The target is the transcription elongation factor GreA/GreB C-terminal domain-containing protein of Paenibacillus montanisoli.

Target sequence (possibly one domain of the protein): MCFMISIEKIWEFTIIVSNINETTLHSTVLIGSRVKLRYEDDDSCESYTVVFPNEAQPELNRISFLSPIGRKLLLSKVMQSHELDIPLGVIKINIEGIQFGG

Starting nanobody, numbered sequentially along the chain: QVQLQESGGGLVQAGDSLRLSCTTSGSTFGIRATGWFRQAPGEEREFGASISRGGRTNYADSVKGRFTISRDNAKNTVYLQMNSLKAEDTAVYYCAAFLAGLTASISDSLYWGQGTQVTVSS

In silico complex, binder last:
Amino acid sequence: MCFMISIEKIWEFTIIVSNINETTLHSTVLIGSRVKLRYEDDDSCESYTVVFPNEAQPELNRISFLSPIGRKLLLSKVMQSHELDIPLGVIKINIEGIQFGG
Amino acid sequence: QVQLQESGGGLVQAGDSLRLSCTTSGSTFGIRATGWFRQAPGEEREFGASISRGGRTNYADSVKGRFTISRDNAKNTVYLQMNSLKAEDTAVYYCAAFLAGLTASISDSLYWGQGTQVTVSS
Repeated sequence: MCFMISIEKIWEFTIIVSNINETTLHSTVLIGSRVKLRYEDDDSCESYTVVFPNEAQPELNRISFLSPIGRKLLLSKVMQSHELDIPLGVIKINIEGIQFGG
Repeated sequence: QVQLQESGGGLVQAGDSLRLSCTTSGSTFGIRATGWFRQAPGEEREFGASISRGGRTNYADSVKGRFTISRDNAKNTVYLQMNSLKAEDTAVYYCAAFLAGLTASISDSLYWGQGTQVTVSS
């Protein structure tokens, strides 16, 4: 299941990249985007940069698009919400901002 | 990286209480939830209780009302207060933490302690 979902997101990412313009760069989470999100459990906000796995630096909030949170973020739009089921419960996030390159 | 160290296990009699501690060290960025699992001999590891970064708690039905999970952020420690212990609570108790952003799978994003034995004699 997760692999099929990831493959579909990679395919969609390829299509979006083929048609990139300035609006797309700041409206859709791509590899290289900086994403501001809010965790519902404590209303904390975090900014993550979505990167390739070999560029991941979790202490600097550079997260792989293959990570559990990164997968949810890739190709997301502002105001989109996600739930991630983990063995410890449910993590709920809301996307509040997207900026490419920075 | 993140390390989890359990303590507080031991041998007690049915009806007794114990408090387990799970102390995190290293980089704790990205921890979104911490909790306790337990594994009795010959059985699969099962969920016991969890606490989110925001303080939301969850409990397995088998321990609800008897166990209380809490957190002291100043000490980077999560506690499991276990009251009214029963022989069926005998297990190795493992602390686990979920870290956002680290790996490709949910299971690989869980960090585990070494476990602490709790034995409840009748």

All structures and binding outcomes here come from computation, not from experiment.

The first variant has serine in place of Gly35, a CDR1 residue of the binder that only grazes the target's Leu88. It scores far below the starting design, which remains the running best. The complex cannot be modelled with confidence, so there are no new contacts to read. Perhaps even a small side chain crowds the space beside Leu88.

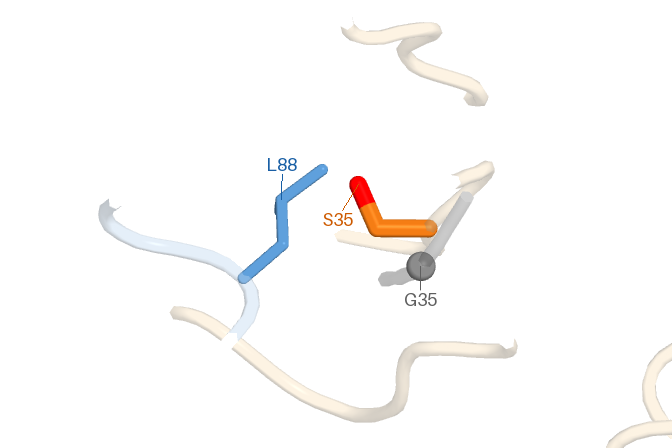
Serine in place of Gly35 near the target's Leu88, with the old residue gray, the new one orange and target residues blue. Each close-up shows one of several predicted models, with close polar atoms joined by dashes; the discussion ignores those that don't recur across predictions.

The next variant combines alanine in place of Gly54 with phenylalanine in place of Ser109. In CDR2, the backbone of Gly54 hydrogen-bonds to the target's Asp41, while Ser109 in CDR3 brushes the target's Pro68. The modelled interface deteriorates. Phe109 lies against the target's Pro68 and Arg71, and Ala54 against Asp41 and Asp42, but binder positions 53 and 54 both lose their backbone bonds to Asp41. That loss may outweigh the added packing, though neither substitution is tested alone.

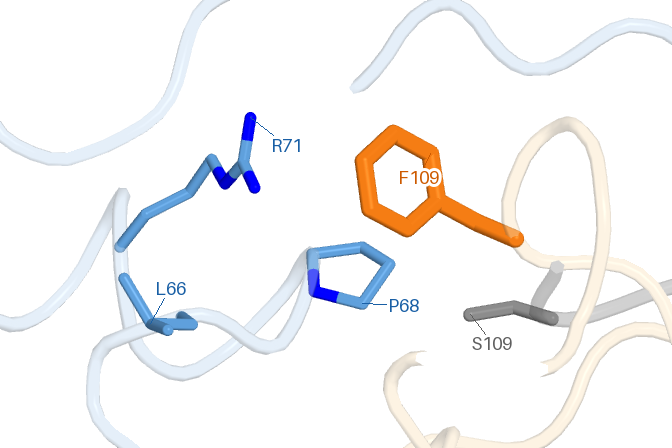
Phenylalanine in place of Ser109, with the target's Leu66, Pro68 and Arg71.

Serine in place of Arg53 changes a CDR2 residue that bonds to the target's Asp41 through its backbone. The variant ranks about level with the running best and is not kept. Ser53 makes only faint contact with Asp41 and Asp42, which suggests that the arginine and its bond are dispensable in this setting.

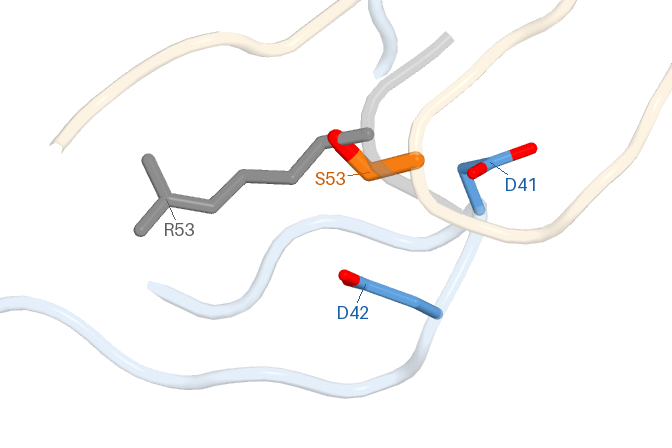
Serine in place of Arg53, beside the target's Asp41 and Asp42.

In CDR1, Phe29 skims the target's Pro58 and Glu59. With serine in place of Phe29, predicted binding is essentially unchanged, and the starting design stays. The serine has no consistent contact with the target, so the ring was probably contributing little.

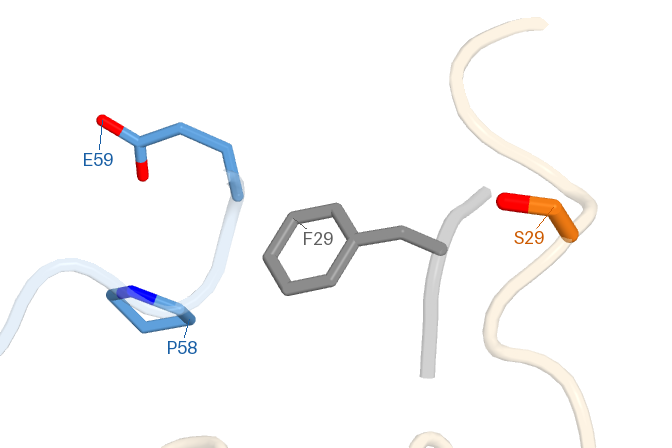
Serine in place of Phe29, with the target's Pro58 and Glu59.

Two CDR3 substitutions come together: methionine in place of Phe98 and tyrosine in place of Ile106. Phe98 rests on the target's Leu84, Ile86 and Ile91, and Ile106 on its Pro68, Leu84, Ile86 and Pro87. This variant is expected to be a weaker binder. Met98 touches Ile86 and Leu88, Tyr106 keeps only Pro68 and Ile86, and neither reaches Leu84. The original pair seems to fit this hydrophobic surface more closely, although the cost cannot be divided between them.

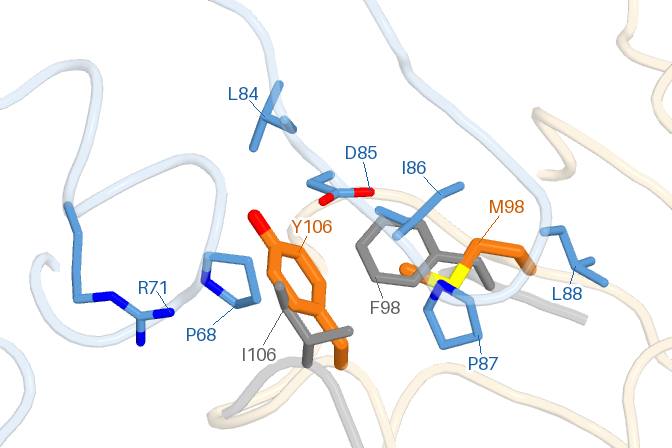
Tyrosine in place of Ile106 and methionine in place of Phe98, with target residues including Pro68, Leu84, Ile86, Pro87 and Leu88.

Tyrosine in place of Gly54 is paired with leucine in place of Phe98, altering the residue whose backbone bonds to the target's Asp41 and the ring that covers its Leu84, Ile86 and Ile91. The variant ranks far worse, and no reliable binding pose emerges. Bulk in the CDR2 loop, reduced hydrophobic cover or both could be responsible.

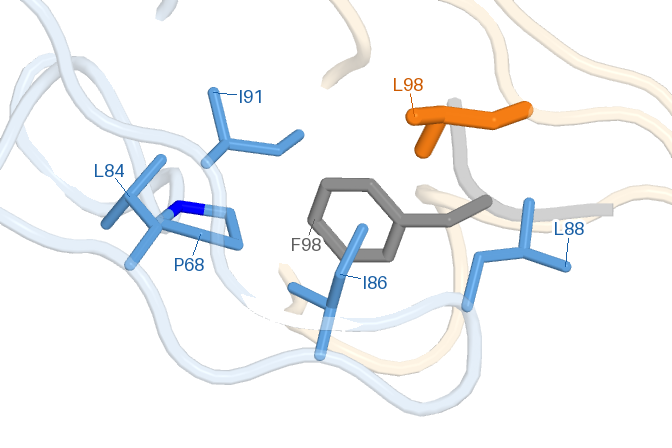
Leucine in place of Phe98, with the target's Pro68, Leu84, Ile86, Leu88 and Ile91.

The binder's Arg32, in CDR1, lies along the target's Tyr39 and Ile91 and forms salt bridges with its Asp41 and Asp42. Tyrosine in place of Arg32 is predicted to impair binding. The ring preserves the packing but cannot make the salt bridges. The binder's Arg56 picks up one with Asp41, while Arg53 loses its backbone bond there. Positive charge at position 32 appears to matter beyond simply filling the space.

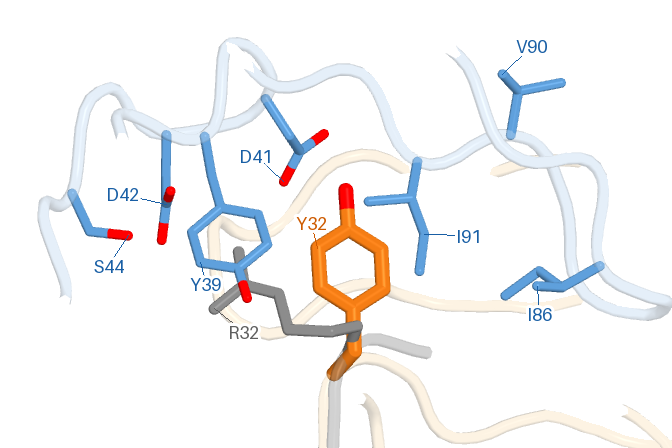
Tyrosine in place of Arg32, with target residues including Tyr39, Asp41, Asp42 and Ile91.

Leucine in place of Phe98 returns, now with phenylalanine in place of Leu102. Both old residues make nonpolar contacts, Phe98 with the target's Leu84, Ile86 and Ile91, and Leu102 with its Pro58. The pair scores below the running best. Phe102 finds no partner beyond Pro58, and Leu98 no longer reaches Leu84. The lost contact is a plausible cause, but the ring at 102 may share the blame.

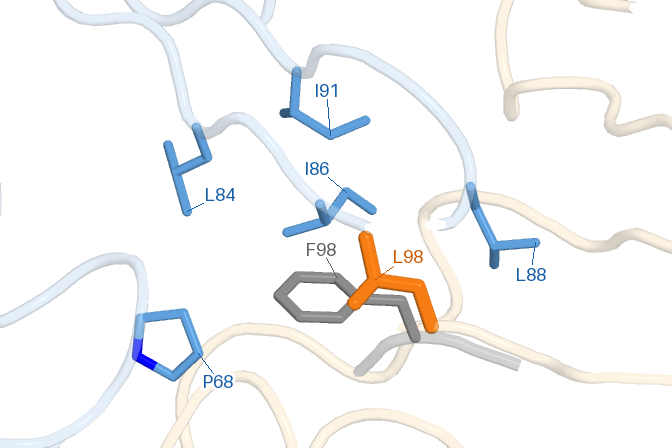
Leucine in place of Phe98, shown against the target's Leu84, Ile86, Ile91 and nearby residues.

Aspartate in place of Arg32 reverses the charge of the side chain that pairs with the target's Asp41 and Asp42 and leans on its Tyr39 and Ile91. The variant is expected to be a much weaker binder, and its placement on the target is uncertain. Repulsion from the two target aspartates is the likely reason, compounded by a side chain too short to supply the old packing.

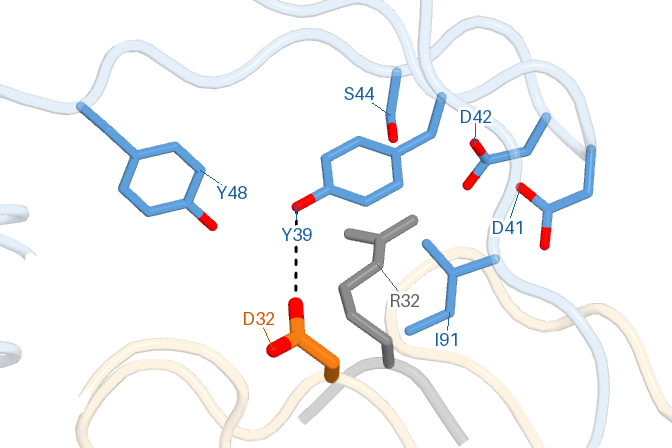
Aspartate in place of Arg32, with target residues including Tyr39, Asp41, Asp42 and Ile91.

Tyrosine in place of Ala33 enlarges a CDR1 residue whose only partner is the target's Leu88. The modelled interface improves, and this variant becomes the running best. Tyr33 spreads across the target's Ile86, Leu88, Gly89 and Ile91 and hydrogen-bonds to the backbone of Val90. The binder's Asn58 also gains a bond to the Leu88 backbone. Tyrosine probably suits this spot because it offers both a ring for the hydrophobic side chains and a hydroxyl for exposed backbone.

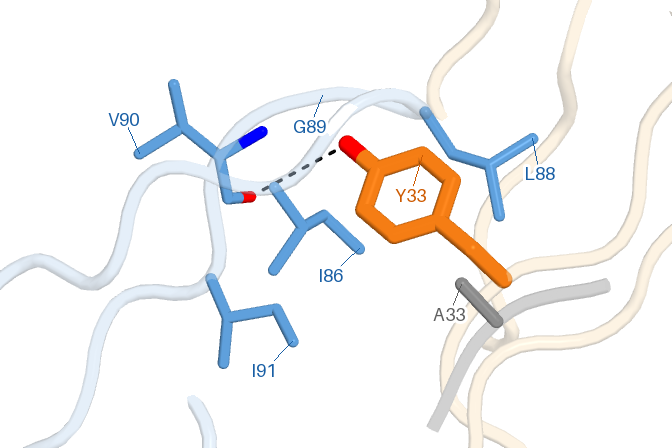
Tyrosine in place of Ala33, with the target's Ile86, Leu88, Gly89, Val90 and Ile91.

With Tyr33 carried forward, tyrosine in place of Phe98 adds a hydroxyl to the ring that contacts the target's Leu84, Ile86 and Ile91. The variant scores about the same and is not adopted. Tyr98 retains Ile86 and Ile91 but not Leu84. Either aromatic residue seems acceptable, so losing Leu84 is unlikely to explain the earlier results at this position by itself.

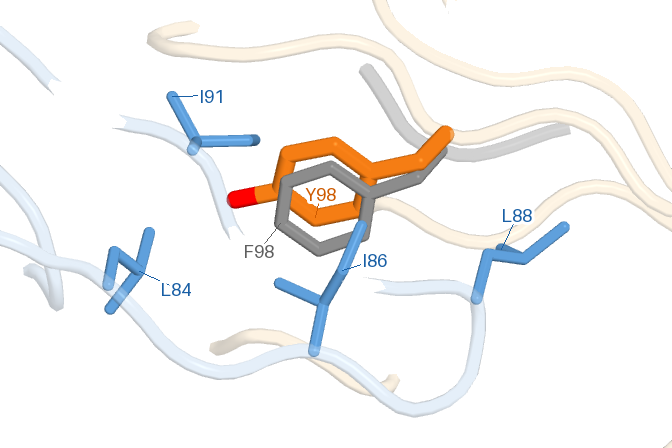
Tyrosine in place of Phe98, with the target's Leu84, Ile86, Leu88 and Ile91.

Ser50, in CDR2, touches the target's Leu88 and hydrogen-bonds to its backbone. Valine in place of Ser50 ranks far worse than the running best. It still touches Leu88, but the backbone bonds from both position 50 and the binder's Asn58 disappear. Elsewhere, the binder's Arg32 leaves Ile91 and its Phe29 settles against the target's Pro58 and Glu59. The branched side chain may be too bulky here, shifting the binder on the target.

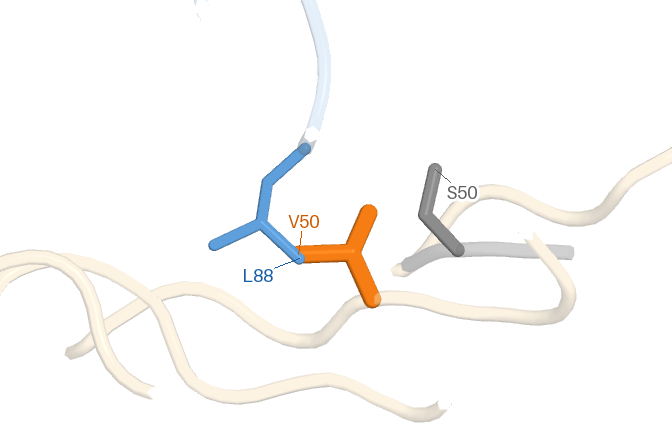
Valine in place of Ser50, beside the target's Leu88.

Another variant carries lysine in place of Gly54, whose backbone bonds to the target's Asp41, and tyrosine in place of Gly101, a CDR3 residue in slight contact with the target's Ile69. It is predicted to impair binding severely. Tyr101 reaches the target's Pro58 and Ile63, and Lys54 touches Asp42, yet binder residues 52, 53 and 54 all lose their hydrogen bonds to Asp41. This echoes the result with alanine at 54 and suggests that the loop needs glycine, though Tyr101 cannot be cleared.

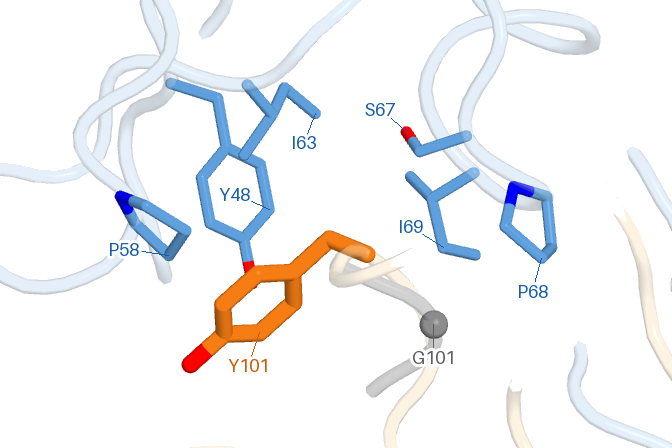
Tyrosine in place of Gly101, with target residues including Pro58, Ile63 and Ile69.

Threonine in place of Asn58 is combined with leucine in place of Phe98. The binder's Asn58, in CDR2, bonds to the backbone of the target's Leu88, and Phe98 covers the target's Leu84, Ile86 and Ile91. The modelled interface deteriorates sharply. Thr58 makes no lasting contact, Leu98 holds only Ile86, and Tyr33 gains the target's Val90 but loses Ile91. A missing hydrogen bond and thinner hydrophobic cover could both contribute.

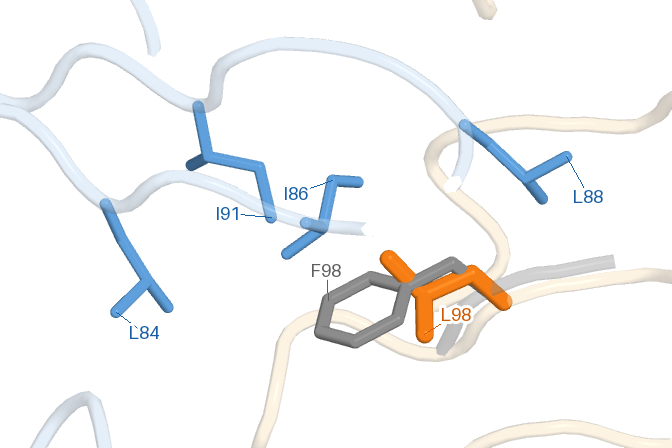
Leucine in place of Phe98, with the target's Leu84, Ile86, Leu88 and Ile91.

Next come glycine in place of Ser50 and histidine in place of Gly101. The serine contacts the target's Leu88 and bonds to its backbone, while Gly101 only grazes the target's Ile69. The variant ranks level with the running best, and neither substitution is kept. Gly50 has little contact with Leu88, but His101 meets the target's Tyr48, Pro58 and Ile63. A gain may be offsetting a loss, or small size may matter more at position 50 than the hydrogen bond does.

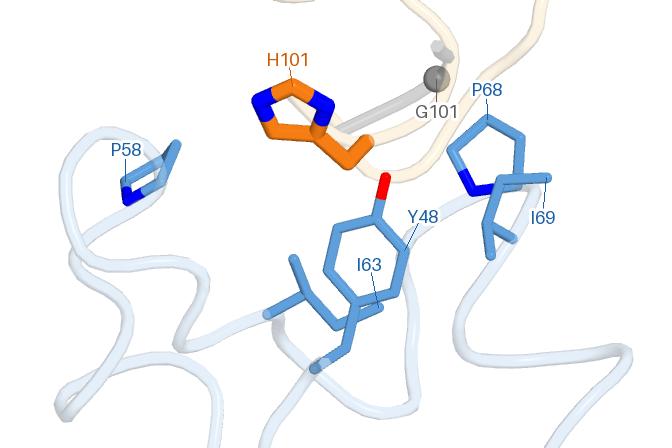
Histidine in place of Gly101, with target residues including Tyr48, Pro58, Ile63 and Ile69.

Lysine in place of Arg32 is tried alongside phenylalanine in place of Ser50. In the running best, Arg32 contacts the target's Tyr39 and Ile91, pairs with Asp41 and Asp42 and hydrogen-bonds to Ser44, while Ser50 bonds to the target's Leu88. The variant scores far below the running best and yields no trustworthy pose. Crowding at position 50 would agree with the valine result, so whether lysine alone could stand in for arginine remains open.

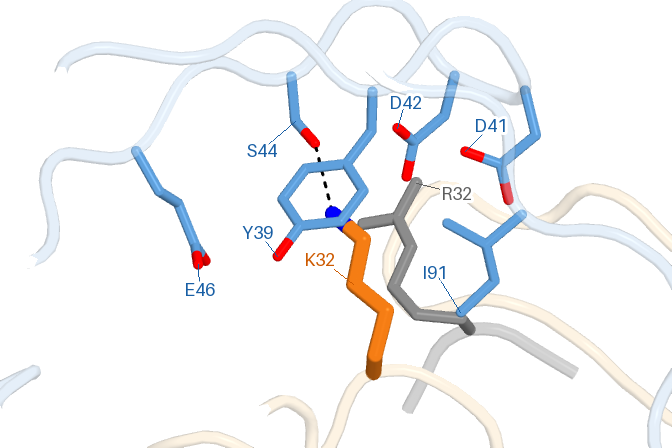
Lysine in place of Arg32, with target residues including Tyr39, Asp41, Asp42, Ser44 and Ile91.

Arginine in place of Gly30, in CDR1, is joined by leucine in place of Ala104, in CDR3. Gly30 has no regular partner, and Ala104 lightly touches the target's Leu66, Ser67, Pro68 and Arg71. This variant is expected to be a stronger binder and becomes the running best. Arg30 hydrogen-bonds to the target's Asn61 and the backbone of its Pro58, and Leu104 rests against Leu66. Both longer side chains appear to reach underused surface, one polar and one hydrophobic, but neither can be credited separately.

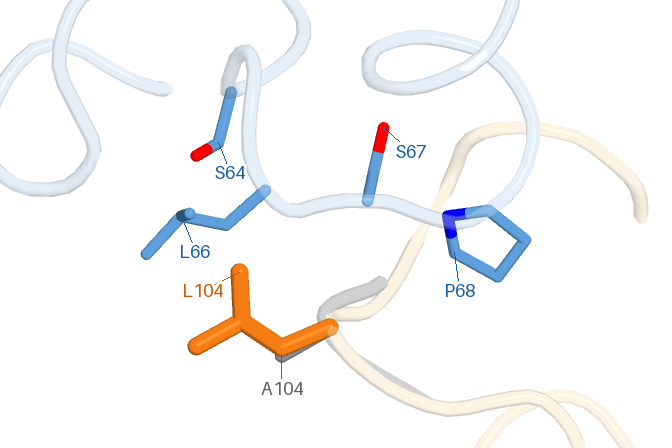
Leucine in place of Ala104, with the target's Ser64, Leu66, Ser67 and Pro68.

On the design now holding Arg30, Tyr33 and Leu104, proline in place of Ala100 changes a CDR3 residue in loose contact with the target's Tyr39, Tyr48 and Ile69. It ranks worse. Pro100 sits against Ile69 and the Leu104 backbone gains a bond to the target's Arg71, while the binder's Arg32 loses Ile91. These contacts do not clearly explain the drop, though proline's rigid backbone may strain the loop.

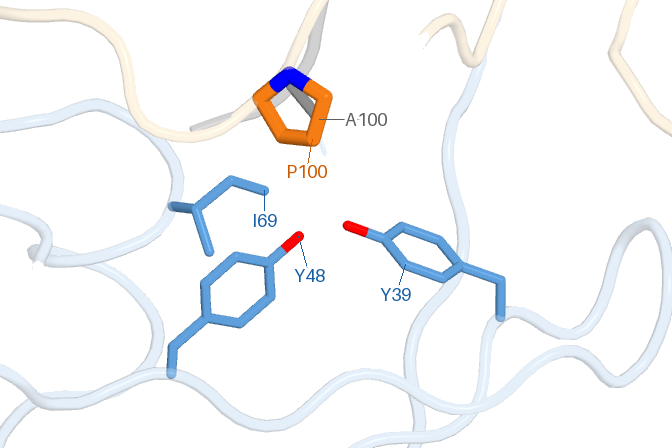
Proline in place of Ala100, with the target's Tyr39, Tyr48 and Ile69.

Histidine in place of Ile106 puts a polar ring where the binder meets the target's Pro68 and Ile86. The substitution is predicted to impair binding and is dropped. His106 keeps no stable contact, the binder's Phe98 loses the target's Leu84, and Leu102 loses Pro58. Isoleucine probably helps seat CDR3 on this nonpolar surface in a way that histidine cannot.

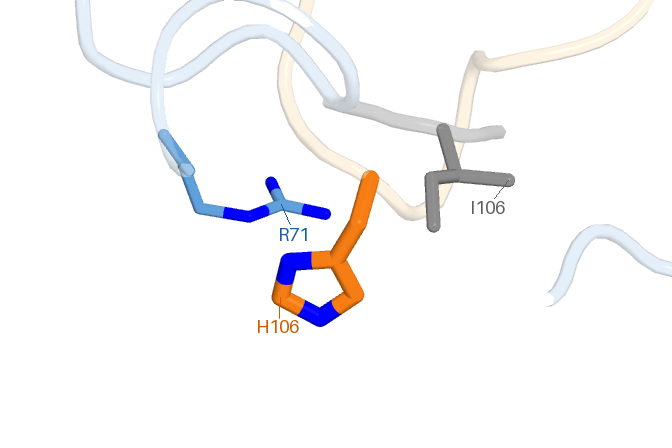
Histidine in place of Ile106 near the target's Arg71, with the old binder superimposed on the new pose.

The best design overall has arginine in place of Gly30, tyrosine in place of Ala33 and leucine in place of Ala104. It scores far above the starting nanobody, and its interface is predicted with confidence.

Final sequence: QVQLQESGGGLVQAGDSLRLSCTTSGSTFRIRYTGWFRQAPGEEREFGASISRGGRTNYADSVKGRFTISRDNAKNTVYLQMNSLKAEDTAVYYCAAFLAGLTLSISDSLYWGQGTQVTVSS

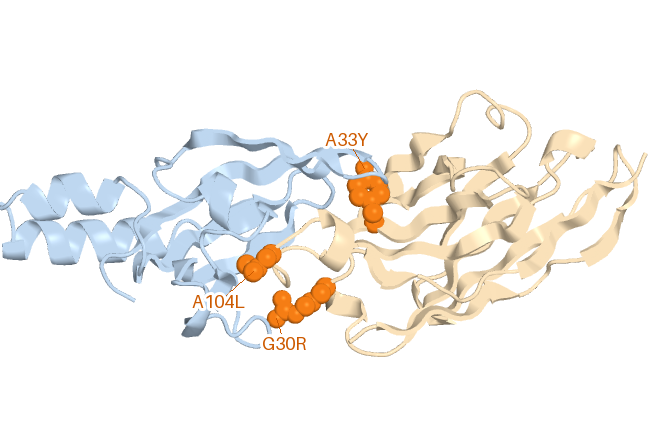
The whole final complex, with the target pale blue, the binder pale orange and the side chains that differ from the start as orange spheres.

The predictions favor a binder that covers the target's hydrophobic stretch from Leu84 to Ile91 and bonds to its exposed backbone. On the binder, that means tyrosine at 33, an aromatic ring at 98 and isoleucine at 106, with Phe37, Phe47 and Leu110 around the target's Leu88. Small residues suit binder positions 35 and 50, and Ser50 and Asn58 supply hydrogen bonds to the Leu88 backbone.

At the target's acidic Asp41 and Asp42, the models favor arginine at binder position 32 and a CDR2 loop that keeps Ser52 and Gly54 bonded to Asp41. Arg30 and Leu104, favored as a pair, extend the interface to the target's Asn61 and Leu66. Binder positions 29 and 53 tolerate serine, at least in the starting design.

The predictions argue against an acidic residue or tyrosine at 32, serine at 35, valine at 50, proline at 100 and histidine at 106. Replacing Gly54 or giving up the aromatic ring at 98 also fares poorly every time, although those substitutions are only ever seen alongside others.